Substitutions in a minibinder against a UspA domain-containing protein

The target is a UspA domain-containing protein from Eubacteriales: MCLMKKILVPIDGSKSSSMAIEKAKEIALAFNSQVILLTVMESNINDYPSNPYKFSPELVNNMKKENKGISEKILEDGKARFIGLPIKVETKLLEGNPAEMITQCAMNDDYDLVIMGSSGMSGLRTILVGSVTRSVTMNLKKPILIVR

The starting minibinder, our first reference, is: SEEEEEEELVEALAEVLRVAAGDDARPDDFALFVRAPDPDDPDRPRAIVFRFNNGPPDDPDADYEANLSRAGPRARRLAERLLARLRAD

The predicted pose of the binder on its target:
């Protein structure tokens, strides 16, 4: 009970992150946990090394507004899936590299468990895992449950 | 105490794995990664990976396995205690 008080669930609107939410419901009910849904808004497109064309500040700003709206929708939809359940749910929106932000968030606060989706699994050493999930798994020093 | 804290962790992780498996005879695949840094050997990998495997229906001990290929002594101890707890139900 004391050890699984707070669960971090990174989500991106994908099917695998939806499965992570469903598993998080089950675990949070079993442990009476608080759930934090996290979405990371990726960095400015002009910062990508492979971008040969820098967009104007006005265009970049409009793209950021649209990306923020998409991220907020993902969080709202995720939170709505907990309606009717006795689970305290909060949302968090960060900007930056997804794997770095997830790892820093999980390590800088009192989270007990991270639950993340996977894009496919065929074995533990050969599981086709998204690059974000793989990076978090390799760097996080807290338990992480990977769900299909 | 340190032993009591470790036992609480083992019990909580066993329950996480039981809840993740649920009552389904054939649950979806999942994996639990636990990193247990060993302060006596900080350069050794410390990850324990528990994978749910659908074993024969009459052998529930075959449902869980741990990958200990790079585990240090603390990680091995935690994995052994966790597997024992899961198999004792």
């Amino acid at each position: 009970m004391c050890l699984m008080k707070k669960i971090l669930v990174p989500i991106d609107g994908s099917k695998s992150s939806s499965m992570a939410i469903e598993k998080a419901k089950e675990i949070a009910l079993a442990f009476n946990s608080q759930v934090i849904l996290l979405t990371v808004m990726e960095s400015n497109i002009n910062d990508y090394p492979s971008n040969p064309y820098k967009f104007s500040p006005e265009l970049v700003n409009n793209m950021k507004k649209e990306n923020k709206g998409i991220s907020e929708k993902i969080l709202e939809d995720g939170k709505a899936r907990f309606i009717g359940l006795p689970i305290k749910v909060e949302t968090k929106l960060l900007e930056g590299n997804p794997a770095e932000m997830i790892t820093q968030c999980a390590m800088n606060d009192d989270y007990d468990l991270v639950i993340m989706g996977s894009s496919g699994m065929s074995g533990l050493r050969t599981i086709l895992v998204g690059s974000v999930t793989r990076s978090v798994t390799m760097n996080l020093k807290k338990p992480i449950l990977i769900v299909r | 105490s340190e032993e009591e804290e470790e036992e609480e962790l083992v019990e909580a992780l066993a329950e996480v794995l039981r809840v993740a498996a649920g009552d389904d005879a054939r649950p979806d695949d999942f994996a639990l990664f636990v990193r247990a840094p060993d302060p006596d050997d900080p350069d050794r990998p410390r990850a324990i990976v528990f994978r749910f495997n659908n074993g024969p229906p009459d052998d529930p001990d075959a449902d869980y396995e741990a990958n200990l290929s790079r585990a240090g002594p603390r990680a091995r101890r935690l994995a052994e205690r966790l597997l024992a707890r899961l198999r004792a139900d």

All structures and binding changes here are computed predictions, not laboratory measurements.

The first candidate is L9A/A12I/F33Q. In the binder's first helix, Leu9 rests on target Leu3 and Ala12 on Leu3 and Met4. Phe33, in its first strand, lies against target Thr137, Ile144 and Ile146 and pairs backbones with Ile144. The combination is predicted to bind far worse, and no reliable complex emerges. Losing hydrophobic contact or crowding position 12 could each be responsible.

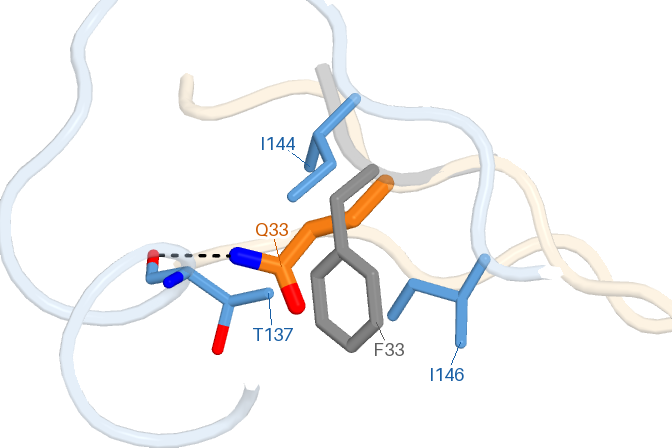
F33Q near target Thr137, Ile144 and Ile146, with the old side chain gray, the new one orange and target residues blue. These views use one predicted model apiece and draw its polar contacts as dashes; some don't hold up in repeat predictions, and the text doesn't count them.

A20D changes a helix residue whose backbone hydrogen-bonds to target Lys23. It is expected to reduce affinity sharply. The binder's placement becomes uncertain, probably because a carboxylate fits poorly beside the target's nonpolar Ile27 and Leu145, even with a lysine nearby.

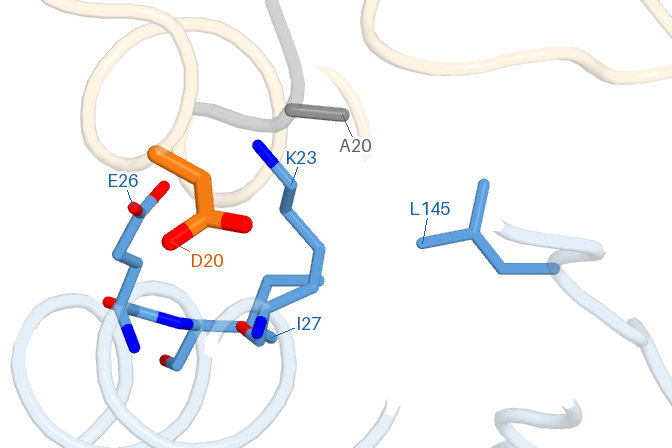
A20D overlaid on the reference pose, with target Lys23, Glu26, Ile27 and Leu145.

V49I/R51K alters the binder's second strand, where both original residues contact target Leu124. This candidate underperforms in silico. Ile49 finds no lasting partner and Lys51 only grazes target Ile127, so these conservative changes seem to cost the packing on Leu124.

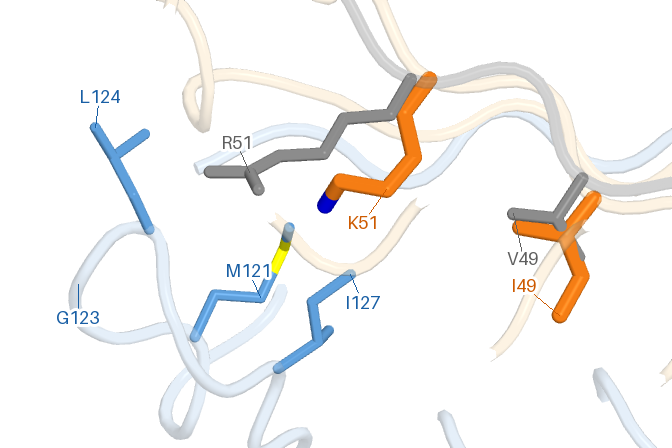
V49I/R51K with target Met121, Gly123, Leu124 and Ile127.

In E8P/E15P/L32K, helix residues Glu8 and Glu15 start out brushing target Leu3 and resting on Phe31, respectively, while strand residue Leu32 sits on target Leu145. Predicted binding is far worse, with no dependable binding mode. The prolines may disrupt the helix, and lysine puts a charge against a hydrophobic surface.

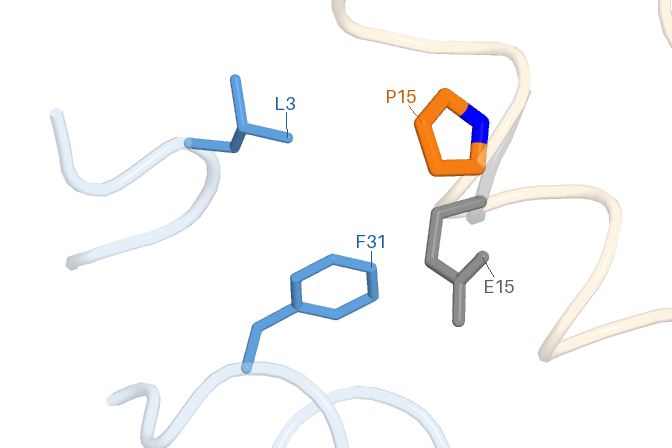
E15P with target Leu3 and Phe31.

Next comes V16N/V19K/F30N. On the binder's helix, Val16 nestles against target Met4, Phe31 and Leu113, and Val19 against Glu26, Ile27 and Ala30. Strand residue Phe30 covers target Leu145. The candidate underperforms badly in silico. No convincing complex forms, plausibly because all three nonpolar side chains become polar.

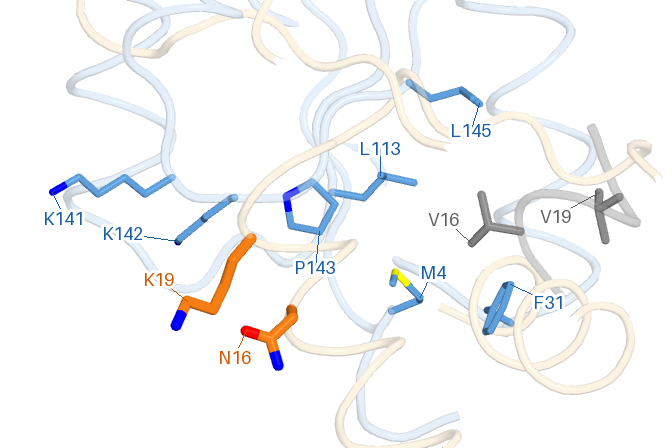
V16N and V19K overlaid on the reference pose, with target Met4, Phe31, Leu113, Lys141 to Pro143 and Leu145.

V19E changes only the valine facing target Glu26, Ile27 and Ala30. A large drop in affinity is expected. The pose is again unresolved, and glutamate likely both forfeits hydrophobic packing and repels Glu26.

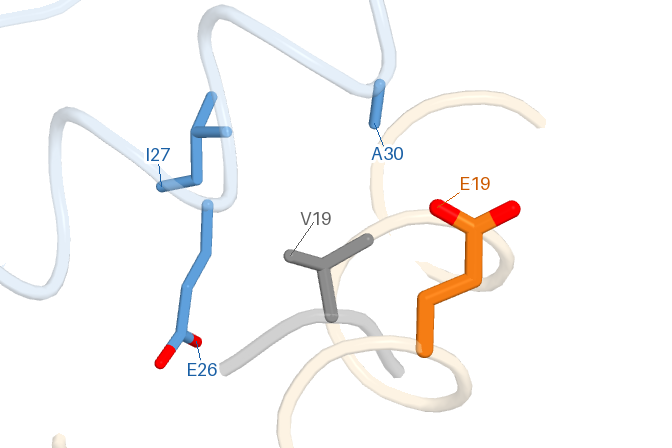
V19E with target Glu26, Ile27 and Ala30.

R35P replaces a binder loop arginine that hydrogen-bonds to the backbone of target Met138 and leans on Lys141. It is predicted to bind better and becomes the reference. Pro35 fits along target Lys141, Lys142 and Pro143, although the hydrogen bond goes and binder Phe33 stops packing on Ile144. Proline may help by stiffening the loop and removing a positive charge beside the target's lysines.

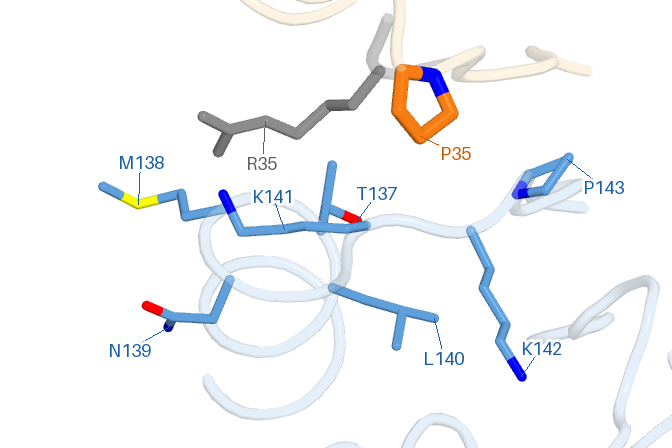
R35P alongside target residues Thr137 to Pro143.

V19I/A47P/F52L combines a change at Val19, now resting on target Glu26 and Ile27, with changes at loop residue Ala47 and strand residue Phe52, neither in steady contact. It outperforms the reference in silico, and all three substitutions are carried forward. Ile19 keeps the valine's partners and takes over the backbone hydrogen bond to target Lys23 from Ala20. Pro47 skims target Thr137, while Leu52 stays out of contact. Binder Ala12 also gains target Phe31, and binder Pro45 reaches Asn139 and Lys141. A larger nonpolar residue plausibly suits position 19, but the credit cannot be divided.

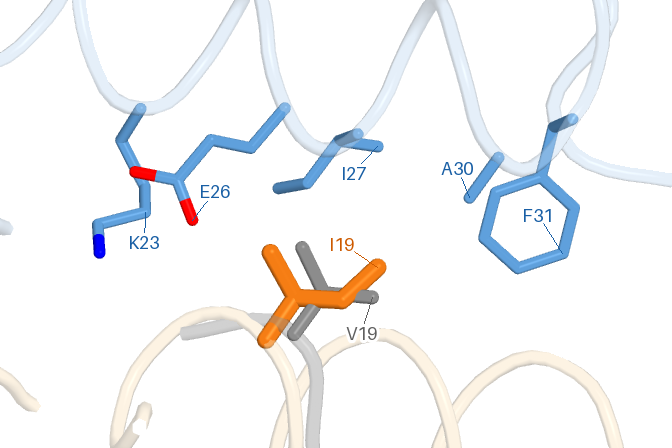
V19I with target Lys23, Glu26, Ile27, Ala30 and Phe31.

In A12H/F30A/E65F, the binder's Ala12 starts against target Leu3, Met4 and Phe31, its Phe30 against Leu145, and its third-strand Glu65 without a regular partner. The set is expected to reduce affinity greatly. His12 keeps the same neighbors, Phe65 gains none, and binder Val16 picks up target Ile27. Ala30, however, loses Leu145 and merely brushes Ile146. The missing aromatic ring is a likely cause, though histidine may also be an awkward fit.

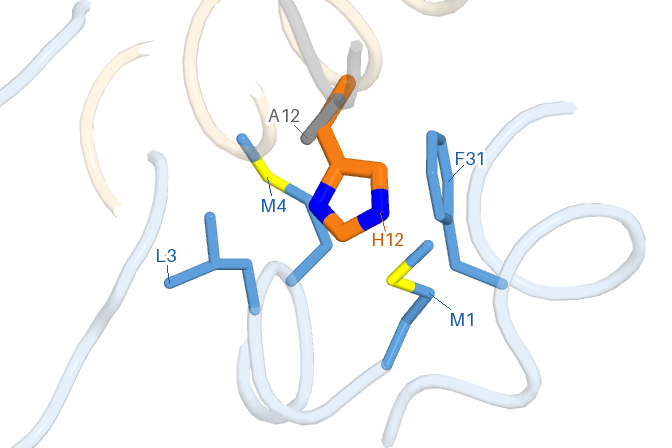
A12H with target Met1, Leu3, Met4 and Phe31.

D28G/R46N edits the binder's loops, where Asp28 lightly touches target Gly123 and Arg148 and Arg46 has no stable contact. The pair is expected to enhance affinity and joins the reference. Gly28 retains only a faint touch on Arg148, and Asn46 makes no steady contact, leaving the gain unexplained by the interface.

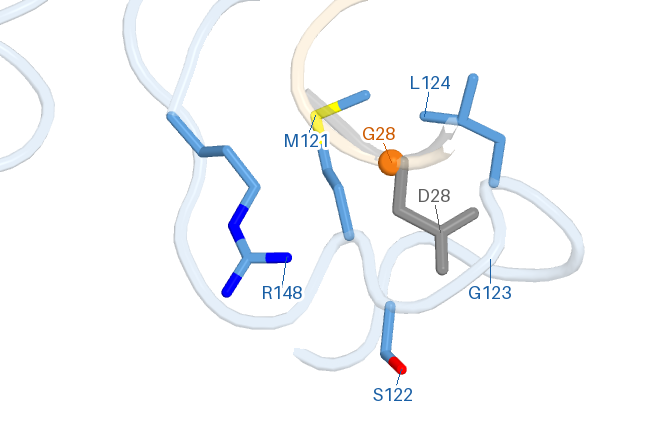
D28G with target Met121 to Leu124 and Arg148.

E7Q/N67D/L78F involves the binder's first helix, a loop and its second helix, at positions with no sustained target contact. Predicted binding is about the same, so the reference stays. The new residues also remain off the interface, and an added contact between binder Leu13 and target Met4 brings no evident benefit.

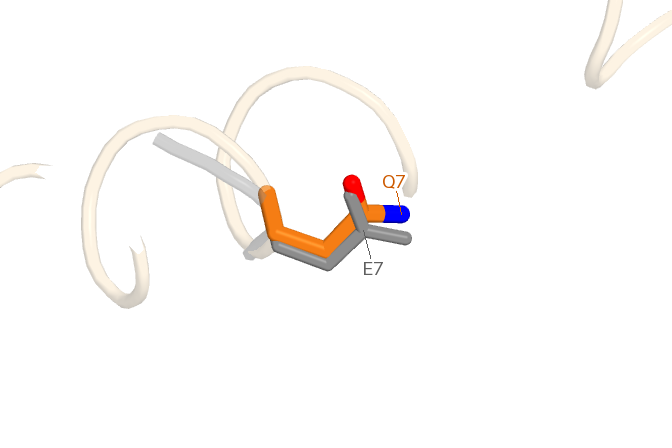
E7Q, with no target residue close enough to show.

With E8A/N53T, the binder gives up Glu8, which grazes target Met1 and Leu3, and Asn53, a loop residue without a lasting partner. The candidate ties with the reference in silico and is not kept. Ala8 still brushes Leu3, Thr53 stays clear, and binder Leu13 again meets target Met4. Position 8 appears peripheral enough to tolerate alanine.

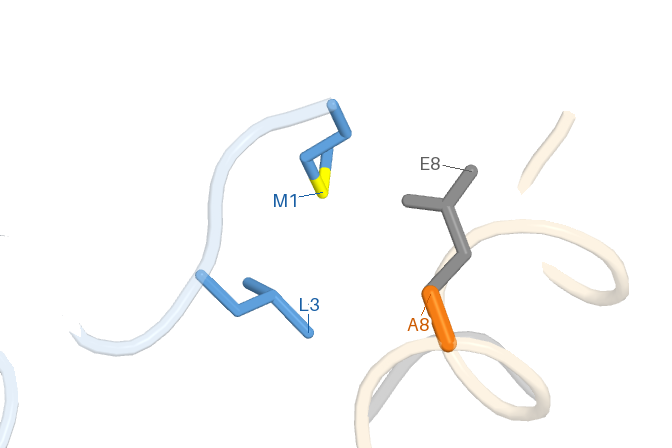
E8A with target Met1 and Leu3.

E5A/P60D swaps Glu5 in the binder's first helix and Pro60 in a loop, neither consistently touching the target. It is predicted to bind worse. Ala5 remains unengaged and Asp60 just reaches target Arg134. The contacts do not explain the decline, though losing proline could loosen the loop.

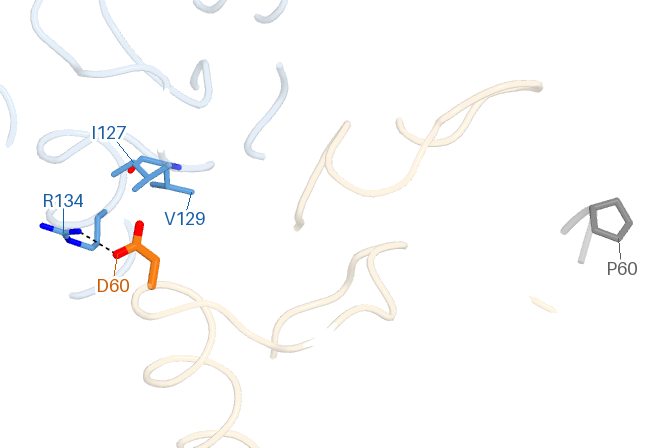
P60D with target Ile127, Val129 and Arg134, the old binder overlaid on the new pose.

E5A/E7Q/Y64F changes two helix glutamates and a third-strand tyrosine, all lacking steady target contacts. Expected affinity is essentially unchanged, and the reference stands. None of the replacements engages the target. Since E5A is tolerated here, P60D looks the likelier cause of the previous loss.

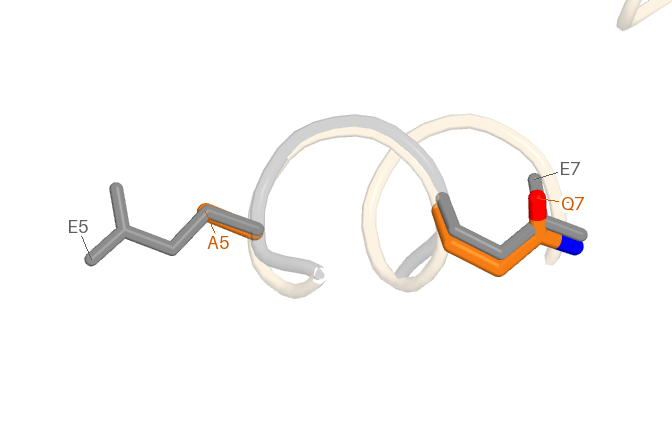
E5A and E7Q, with no target residue near enough to draw.

A20G/A31R replaces the binder's Ala20, now seated on target Leu145, and its strand residue Ala31, whose backbone pairs with target Ile146. This candidate falls far behind in silico. Arg31 preserves the backbone bond, but Gly20 loses Leu145 and only skims Lys23. Glycine may weaken both packing and helix, while arginine could crowd the strand near target Arg148.

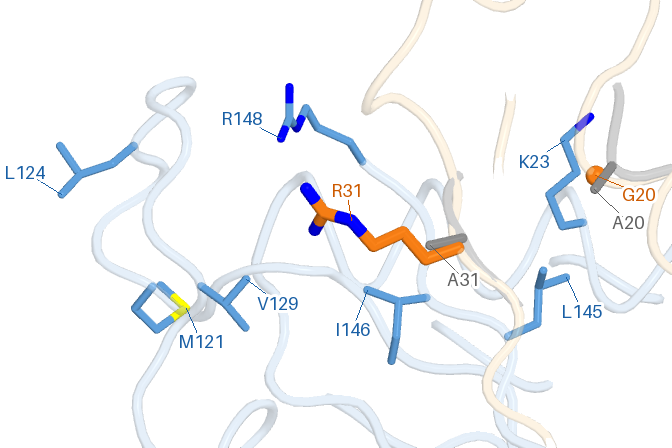
A20G/A31R with target Lys23, Met121, Leu124, Val129, Leu145, Ile146 and Arg148.

N67D alone changes a binder loop residue with no regular target partner. It is predicted to bind about as well and is not adopted. Asp67 stays off the interface too, which probably makes its charge unimportant.

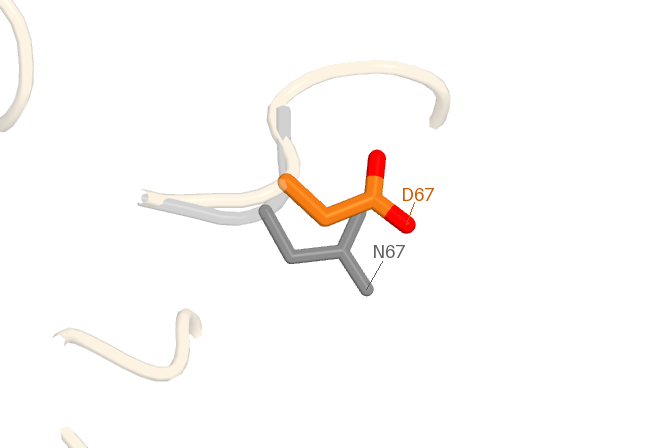
N67D, with no target residue in drawing range.

The best design carries V19I/D28G/R35P/R46N/A47P/F52L. It has a confidently modelled interface and is predicted to bind far better than the start.

Its sequence is: SEEEEEEELVEALAEVLRIAAGDDARPGDFALFVPAPDPDDPDRPNPIVFRLNNGPPDDPDADYEANLSRAGPRARRLAERLLARLRAD

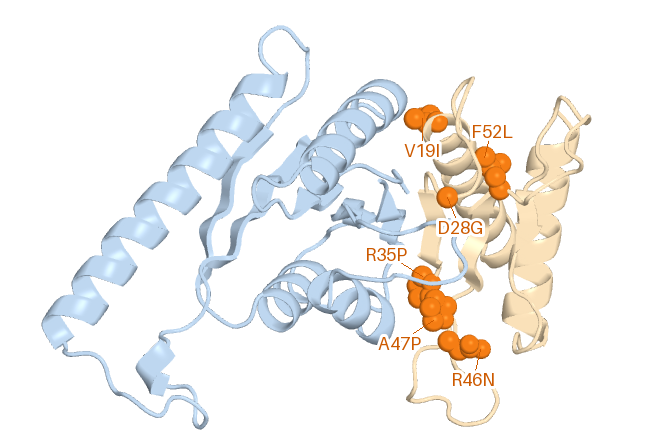
The final complex, with the target pale blue, the binder pale orange and the changed side chains as orange spheres.

For this target, the predictions favor a helix with a nonpolar face beside a strand that pairs with the target's own. On the binder's helix, Ala12, Leu13, Val16 and Ile19 cover target Leu3, Met4, Ile27, Phe31, Leu113 and Pro143, with Glu15 also against Phe31. Position 19 does well with valine or isoleucine, and position 20 with an alanine against target Leu145.

Along the binder's strand and the residue preceding it, the backbones of Asp29, Ala31 and Phe33 bond to target Arg148, Ile146 and Ile144. Large hydrophobic side chains suit positions 30 and 32, over Leu145, and position 33, over Thr137 and Ile146. Proline at binder position 35 is favored against target Lys141 to Pro143.

The clearest things to avoid are acidic residues at binder positions 19 and 20. Evidence from combined substitutions also argues against prolines within the helix, polar or smaller replacements for the interface's hydrophobic residues, bulk at positions 12 and 31, and disturbing Val49, Arg51 or Pro60.